The starting design is a 117-residue nanobody that sits against a DUF2141 domain-containing protein from Flavobacteriaceae, laying its CDR3 loop across several strands and the loops around them.

Target sequence: MKTLVLFIALAAINLITQAQETKGVTITVTVPNISSTEGSILFGLYDENTFMKAAPIQSAKGEIVNGVAKITFANVVNGEYGITCFHDVNNNERMDFEENGMPKENYGVSNNSMNYGPPIWSDAKFTVGSEDIALEIRL

Starting nanobody: QLQLVESGGGLVQAGGSLRLSCTASGSTGDMGWFRQGPGKEREFVAVIHSSDGSTYYVDSVKGRFTISRDNAKNTLYLQMNSLKSEDTAVYYCAAWAFRYGIWPSPWGKGTRVTVSS

Predicted complex (target, then binder):
């Protein structure tokens, strides 16, 4: 009885450990100080191959509650990533652009880099390891 | 993946003309031209909208540059007339191809234009 219970417990620990090693981690993203109650915040998670080159590898929509939007990206494996987000004021699920092609809606980028022109991967990238992370992006 | 390839850059005397081309490998949405002069940030030049063919230009090129698109060839053009030394730059083609894109993407590698006096 005691030996069997110990063996079952050790086997369960191994299974849990294996599941955690393959699962990846959760990224929590918070956008504070949103001045409007209209629309929502749209988020894109990118790796180096997709950042400013393709669709995001994951996307999320955050509702604005008391000037804050908060979302999670689940099951993110070890690697380097960048996050973009924007305030989709009219709920059309895309960035609106001015006549000159410049972004019309407020946007943010991971690490809160401030550049003229398009976001740059080297400024935006951050590392995901084995532990969950939380970050703040300002519009 | 969607690729944009520019061509037509070169050396030209002030007052001359050049025509740039940008061929897209797939669906692009709106398309436009940007440029980056020596030691400067990349700046907008012109855009053509896929919905209705309407165009917009930065003030410094109005009346001198014409953006156009041949949908059958999936090719964007920039006709540059009355070139000035301040038009010297690497010219980039860009598309607004991705729904979650906060800036136009993808971009071409650029084609260099040098305007000599």
């Amino acid at each position: 009885m005691k030996t069997l219970v110990l063996f079952i417990a050790l086997a369960a620990i191994n299974l849990i450990t294996q599941a955690q090693e393959t699962k990846g981690v959760t990224i929590t993203v918070t956008v504070p100080n949103i001045s409007s109650t209209e629309g929502s915040i749209l988020f894109g998670l990118y790796d180096e191959n997709t950042f400013m080159k393709a669709a995001p590898i994951q996307s999320a929509k955050g509702e604005i509650v008391n000037g804050v939007a908060k979302i999670t990206f689940a099951n993110v494996v070890n690697g380097e990533y960048g996050i973009t987000c924007f305030h989709d004021v009219n709920n059309n699920e895309r960035m609106d652009f001015e006549e000159n092609g410049m972004p019309k809606e407020n946007y943010g980028v991971s690490n809160n880099s401030m550049n003229y022109g398009p976001p740059i991967w080297s400024d935006a990238k951050f590392t995901v390891g084995s532990e969950d992370i939380a970050l703040e992006i300002r519009l | 993946q969607l690729q944009l390839v520019e061509s037509g850059g070169g050396l030209v005397q002030a007052g001359g003309s050049l025509r740039l081309s940008c061929t897209a490998s797939g669906s692009t949405g709106d398309m436009g031209w940007f440029r980056q002069g020596p030691g400067k940030e990349r700046e907008f030049v012109a855009v053509i909208h896929s919905s209705d063919g309407s165009t917009y230009y930065v003030d410094s090129v109005k009346g001198r540059f014409t953006i156009s698109r041949d949908n059958a060839k999936n090719t964007l053009y920039l006709q540059m007339n009355s070139l000035k030394s301040e038009d010297t730059a690497v010219y980039y083609c860009a598309a607004w191809a991705f729904r979650y894109g906060i800036w136009p993407s993808p971009w071409g590698k650029g084609t260099r234009v040098t305007v000599s006096s």

All structures and binding outcomes here are computed predictions rather than measurements. Numbering runs sequentially along each chain, without an antibody scheme.

The binder's Tyr100 lies against target Leu42, Phe43, Pro56 and Ser59, while its Ile102 reaches the strands at target Thr84, Phe86 and Tyr107. Binder Trp103 settles among methionines and prolines, with its neighbours Trp96, Phe98 and Arg99 meeting the surrounding loops.

The first candidate changes binder isoleucine 102 to leucine, and predicted binding is impaired. Isoleucine touches target Met95 and Pro119 as well as the strands, whereas the leucine variant cannot be placed reliably. Since the two side chains are equal in size, their branching probably matters.

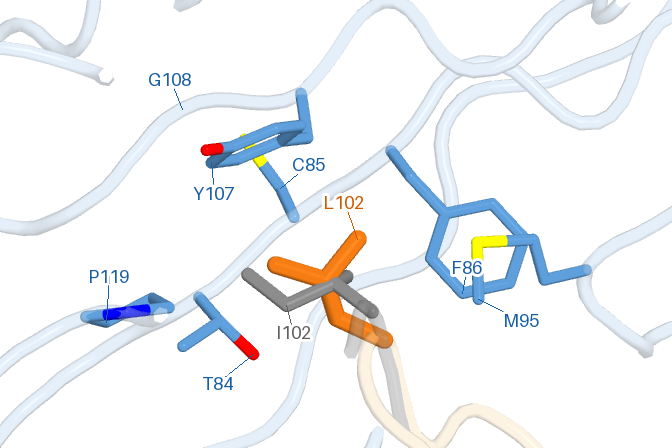
Isoleucine 102 to leucine, with the old side chain gray, the new one orange, and target residues including Thr84, Phe86 and Tyr107 blue. Here and below, any dashes link polar atoms that lie close in one sampled model; the text goes by what most predictions agree on, which may be fewer bonds.

With binder tyrosine 100 changed to valine, the interaction is expected to be disfavoured. No dependable pose emerges, but valine may be too short to reach target Leu42 and Pro56 as the ring does.

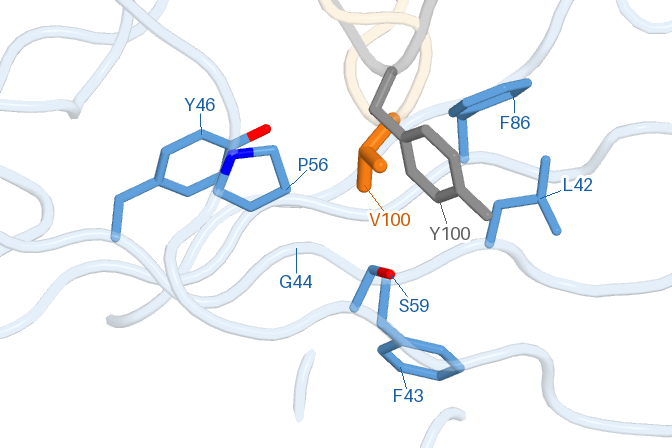
Tyrosine 100 to valine, beside target Leu42, Phe43, Pro56 and Ser59.

Next come binder tyrosine 100 to arginine and isoleucine 102 to valine, and computed affinity turns out lower. One edit brings charge to a largely nonpolar patch and the other shortens the side chain against target Phe86. The complex is too uncertain to show what each does.

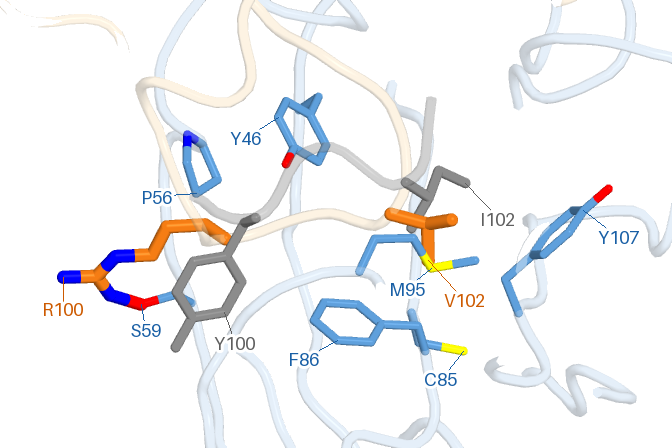
Tyrosine 100 to arginine and isoleucine 102 to valine, near target Pro56, Phe86 and Tyr107.

Relative to the parent sequence, still the starting design, tyrosine 100 to arginine alone makes the modelled interaction weaker. Arginine is therefore harmful without the valine edit. Its placement is again unresolved, though a charge plausibly suits target Leu42 and Pro56 poorly.

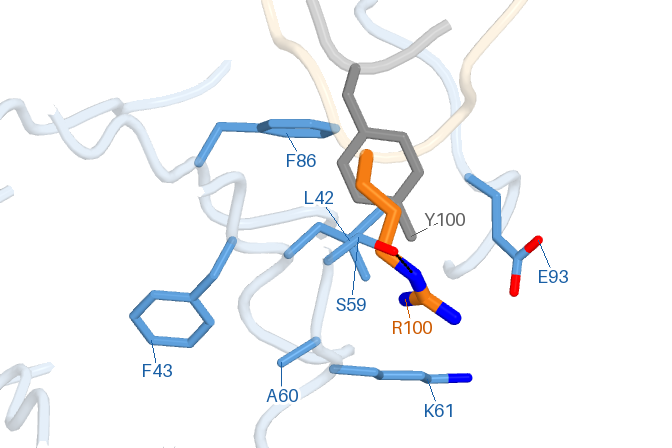
Tyrosine 100 to arginine, with target Leu42, Phe43, Ser59 and Glu93.

There is reason to expect that binder tyrosine 100 to leucine, together with tryptophan 103 to phenylalanine, makes binding stronger. Leu100 keeps target Leu42 and exchanges Phe43, Pro56 and Ser59 for Phe86. Phe103 retains the tryptophan's packing against target Met52, Met102, Pro103, Tyr107 and Gly117 through Pro119, while losing the hydrogen bond to Tyr107. Binder Arg99 also gains a hydrogen bond to the backbone of target Glu93. The smaller hydrophobic side chains may fit more comfortably, but neither can be credited alone. Both enter the parent sequence.

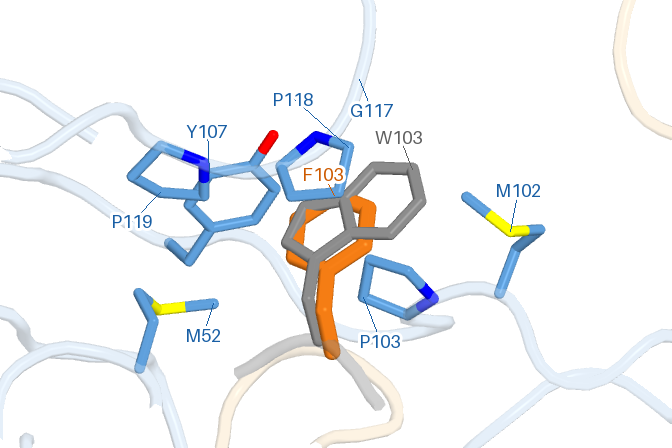
Tryptophan 103 to phenylalanine, among target Met52, Met102, Tyr107 and Pro118.

When binder phenylalanine 103 goes to glutamate, predicted binding is severely impaired. The ring's extensive packing gives way to an uncertain pose, probably because burying a carboxylate among methionines and prolines is costly.

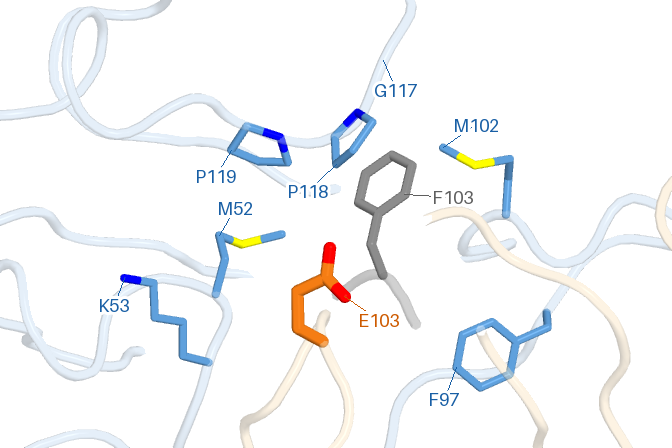
Phenylalanine 103 to glutamate, near target Met52, Met102 and Pro118.

Under binder tyrosine 56 to phenylalanine plus glycine 101 to serine, the modelled interaction is disfavoured. Phe56 still meets target Glu99, and Ser101 grazes target Met95, where glycine grazed both Met95 and Phe97. The nanobody shifts, gaining contacts that include a hydrogen bond from its Ser51 to target Arg94, but its Trp96 and Arg99 lose their bonds to the target backbone. Either edit could be responsible.

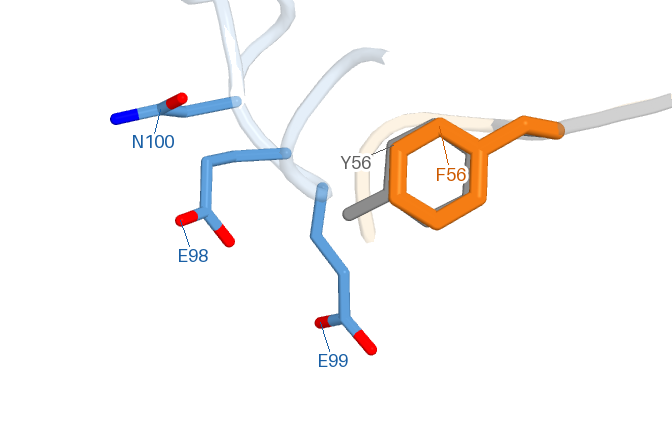
Tyrosine 56 to phenylalanine beside target Glu98, Glu99 and Asn100, with the old binder laid onto the new pose.

Following binder arginine 99 to alanine and phenylalanine 103 to isoleucine, predicted affinity comes out far lower. Alanine removes the side chain lying along target Arg94, and isoleucine replaces the flat ring against the target's prolines. Hydrophobicity alone may not suffice at 103, although two edits and no trustworthy structure leave that tentative.

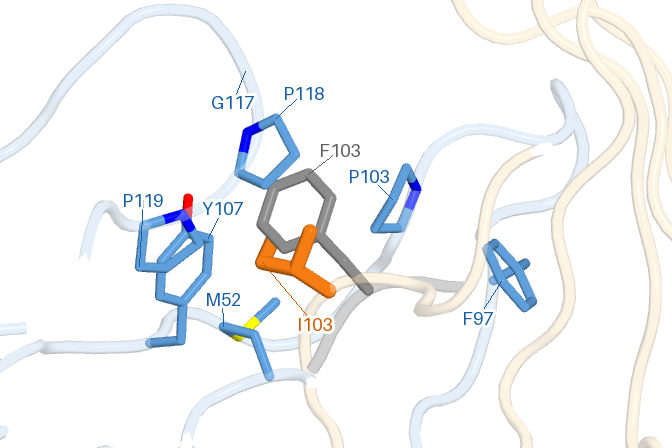
Phenylalanine 103 to isoleucine, among target Met52, Pro103, Tyr107 and Pro119.

Compared with the parent sequence, binder phenylalanine 103 to asparagine makes the computed interaction much weaker. It too lacks a convincing pose. Asparagine is neutral, which suggests that losing the large nonpolar ring is damaging even without adding charge.

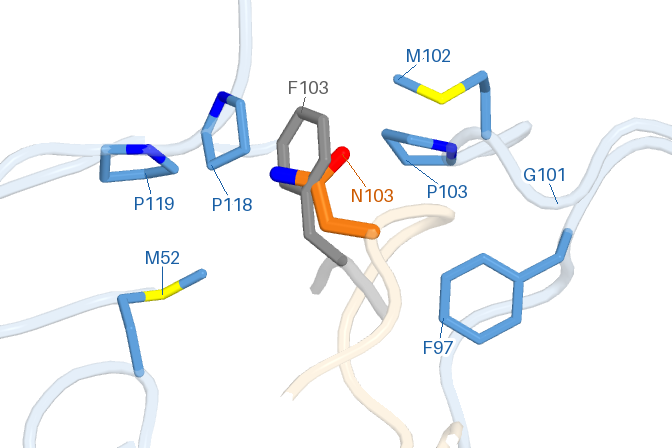
Phenylalanine 103 to asparagine, laid onto the earlier pose near target Met52, Met102 and Pro118.

Changing binder arginine 99 to tyrosine can be expected to leave binding about as strong as before. The contacts with target Glu93 and Arg94 go, while binder Tyr99 and Leu100 both pick up target Pro56. The trade appears even, and the parent sequence keeps arginine.

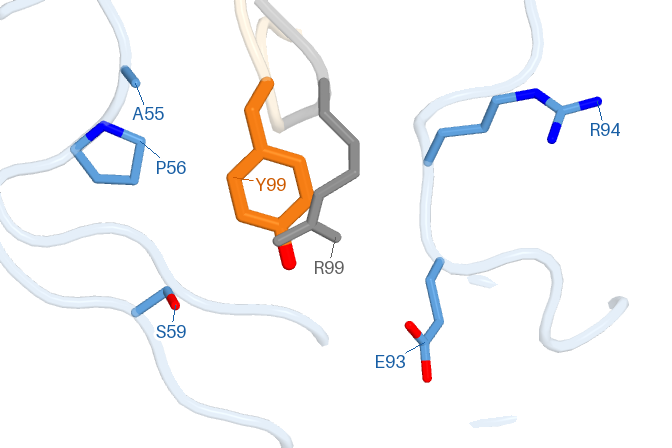
Arginine 99 to tyrosine, with target Pro56, Glu93 and Arg94.

With binder leucine 100 changed to tryptophan, predicted binding is impaired. The indole keeps target Leu42, adds Phe43, Pro56 and Ser59, and hydrogen-bonds to the backbone at Phe43 and Ala60, but gives up Phe86. Binder Arg99 gains a salt bridge to target Glu93, yet it and binder Trp96 lose their bonds to the target backbone. The added contacts do not explain the decline; perhaps the bulk unsettles the rest of the loop.

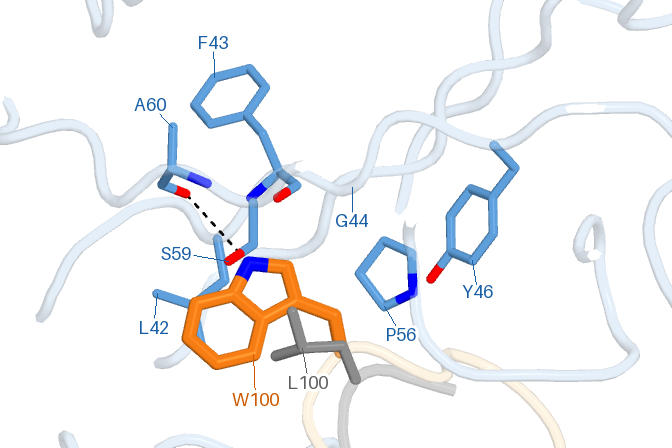
Leucine 100 to tryptophan, against target Leu42, Phe43, Pro56 and Ala60.

Pairing binder phenylalanine 98 to tyrosine with arginine 99 to proline is predicted to favour the interaction. Tyr98 extends the ring's contact from target Lys53 and Ala54 to Ala55. Pro99 stays against target Arg94, and a backbone-to-backbone hydrogen bond with Met95 replaces the bond to Glu93. Binder Leu100 gains target Pro56, although binder Trp96 loses its hydrogen bond. Proline may steady the loop, but its share cannot be separated from tyrosine's. Both are carried forward.

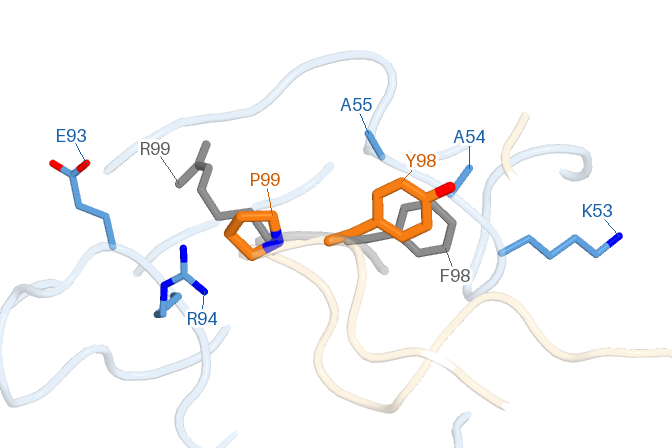
Phenylalanine 98 to tyrosine and arginine 99 to proline, beside target Lys53, Ala54, Ala55 and Arg94.

After binder tryptophan 96 to asparagine and tyrosine 98 to valine, computed affinity turns out far lower. These edits remove one ring from target Phe97 and Gly101 and another from target Lys53 through Ala55, leaving no reliably docked arrangement.

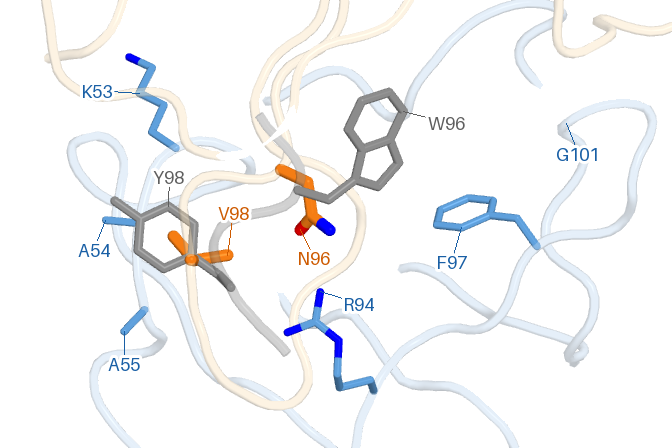
Tryptophan 96 to asparagine and tyrosine 98 to valine, near target Lys53, Ala54, Phe97 and Gly101.

Against the same parent sequence, tyrosine 98 to valine alone makes the predicted interaction weaker. Valine holds target Lys53 and Ala54 but misses Ala55, and binder Pro99 loses its bond to target Met95. The decline is milder than with the paired edits, implying that binder Trp96 contributes too.

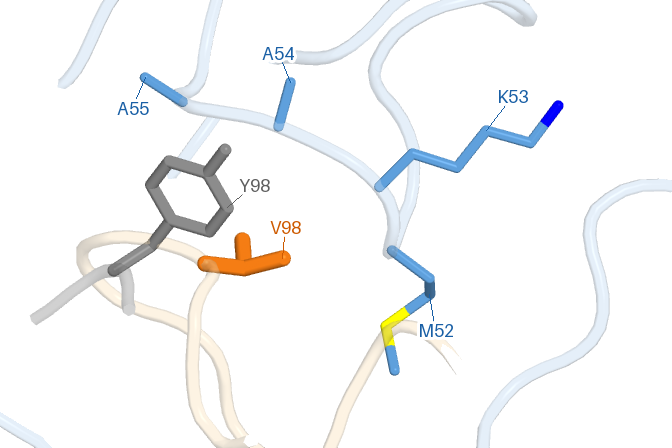
Tyrosine 98 to valine, along target Met52 through Ala55.

There is reason to expect that binder glycine 101 to asparagine strengthens binding. Glycine only brushes target Tyr46, Met95 and Phe97. Asparagine rests against target Tyr46 and Met52 and hydrogen-bonds to Tyr46 and the Ala54 backbone, while Met52 trades contact with binder Phe103 for binder Ser105. The amide seems to reach polar partners that the shorter serine did not, albeit in a different background. This edit is kept.

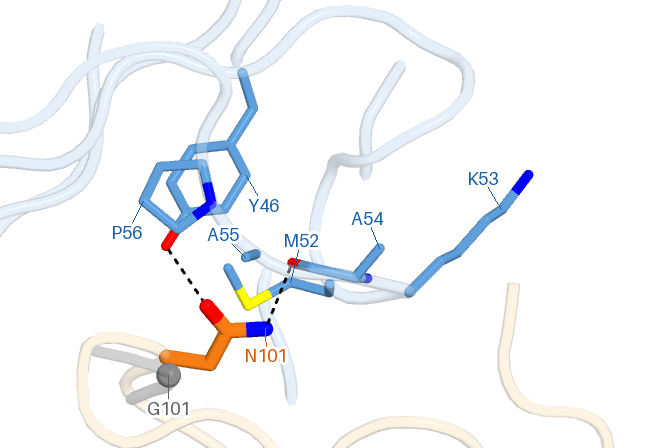
Glycine 101 to asparagine, with target Tyr46, Met52 and Ala54.

That candidate is the best of the series, with a confidently modelled interface and predicted binding far stronger than at the start. It carries Tyr98, Pro99, Leu100, Asn101 and Phe103.

Final nanobody: QLQLVESGGGLVQAGGSLRLSCTASGSTGDMGWFRQGPGKEREFVAVIHSSDGSTYYVDSVKGRFTISRDNAKNTLYLQMNSLKSEDTAVYYCAAWAYPLNIFPSPWGKGTRVTVSS

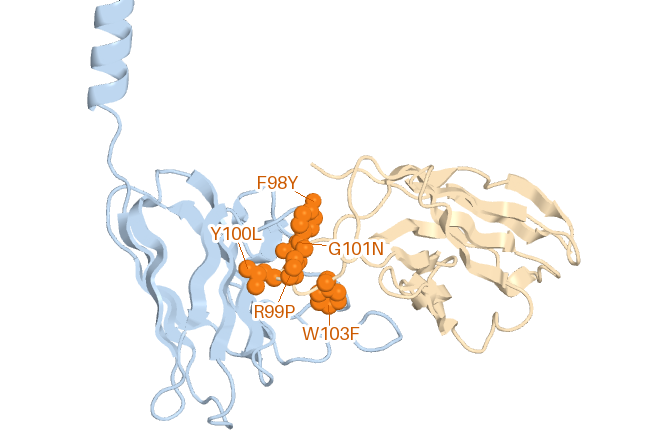
The final complex, with the target pale blue, the binder pale orange, and side chains that differ from the start as orange spheres.

Against this target, the predictions favour a closely fitted hydrophobic centre on the binder: leucine at 100 against target Leu42 and Phe86, isoleucine at 102 on the strands, and an aromatic ring at 103 among the prolines. Around it they favour binder Trp96 and Tyr98 on the flanking loops, and asparagine at 101 to bond with target Tyr46 and the Ala54 backbone. Binder position 99 is more tolerant, with proline doing well alongside Tyr98. They argue against a short, charged or oversized side chain at 100, altered branching at 102, loss of the rings at 96 and 98, and especially a small polar or charged residue at 103.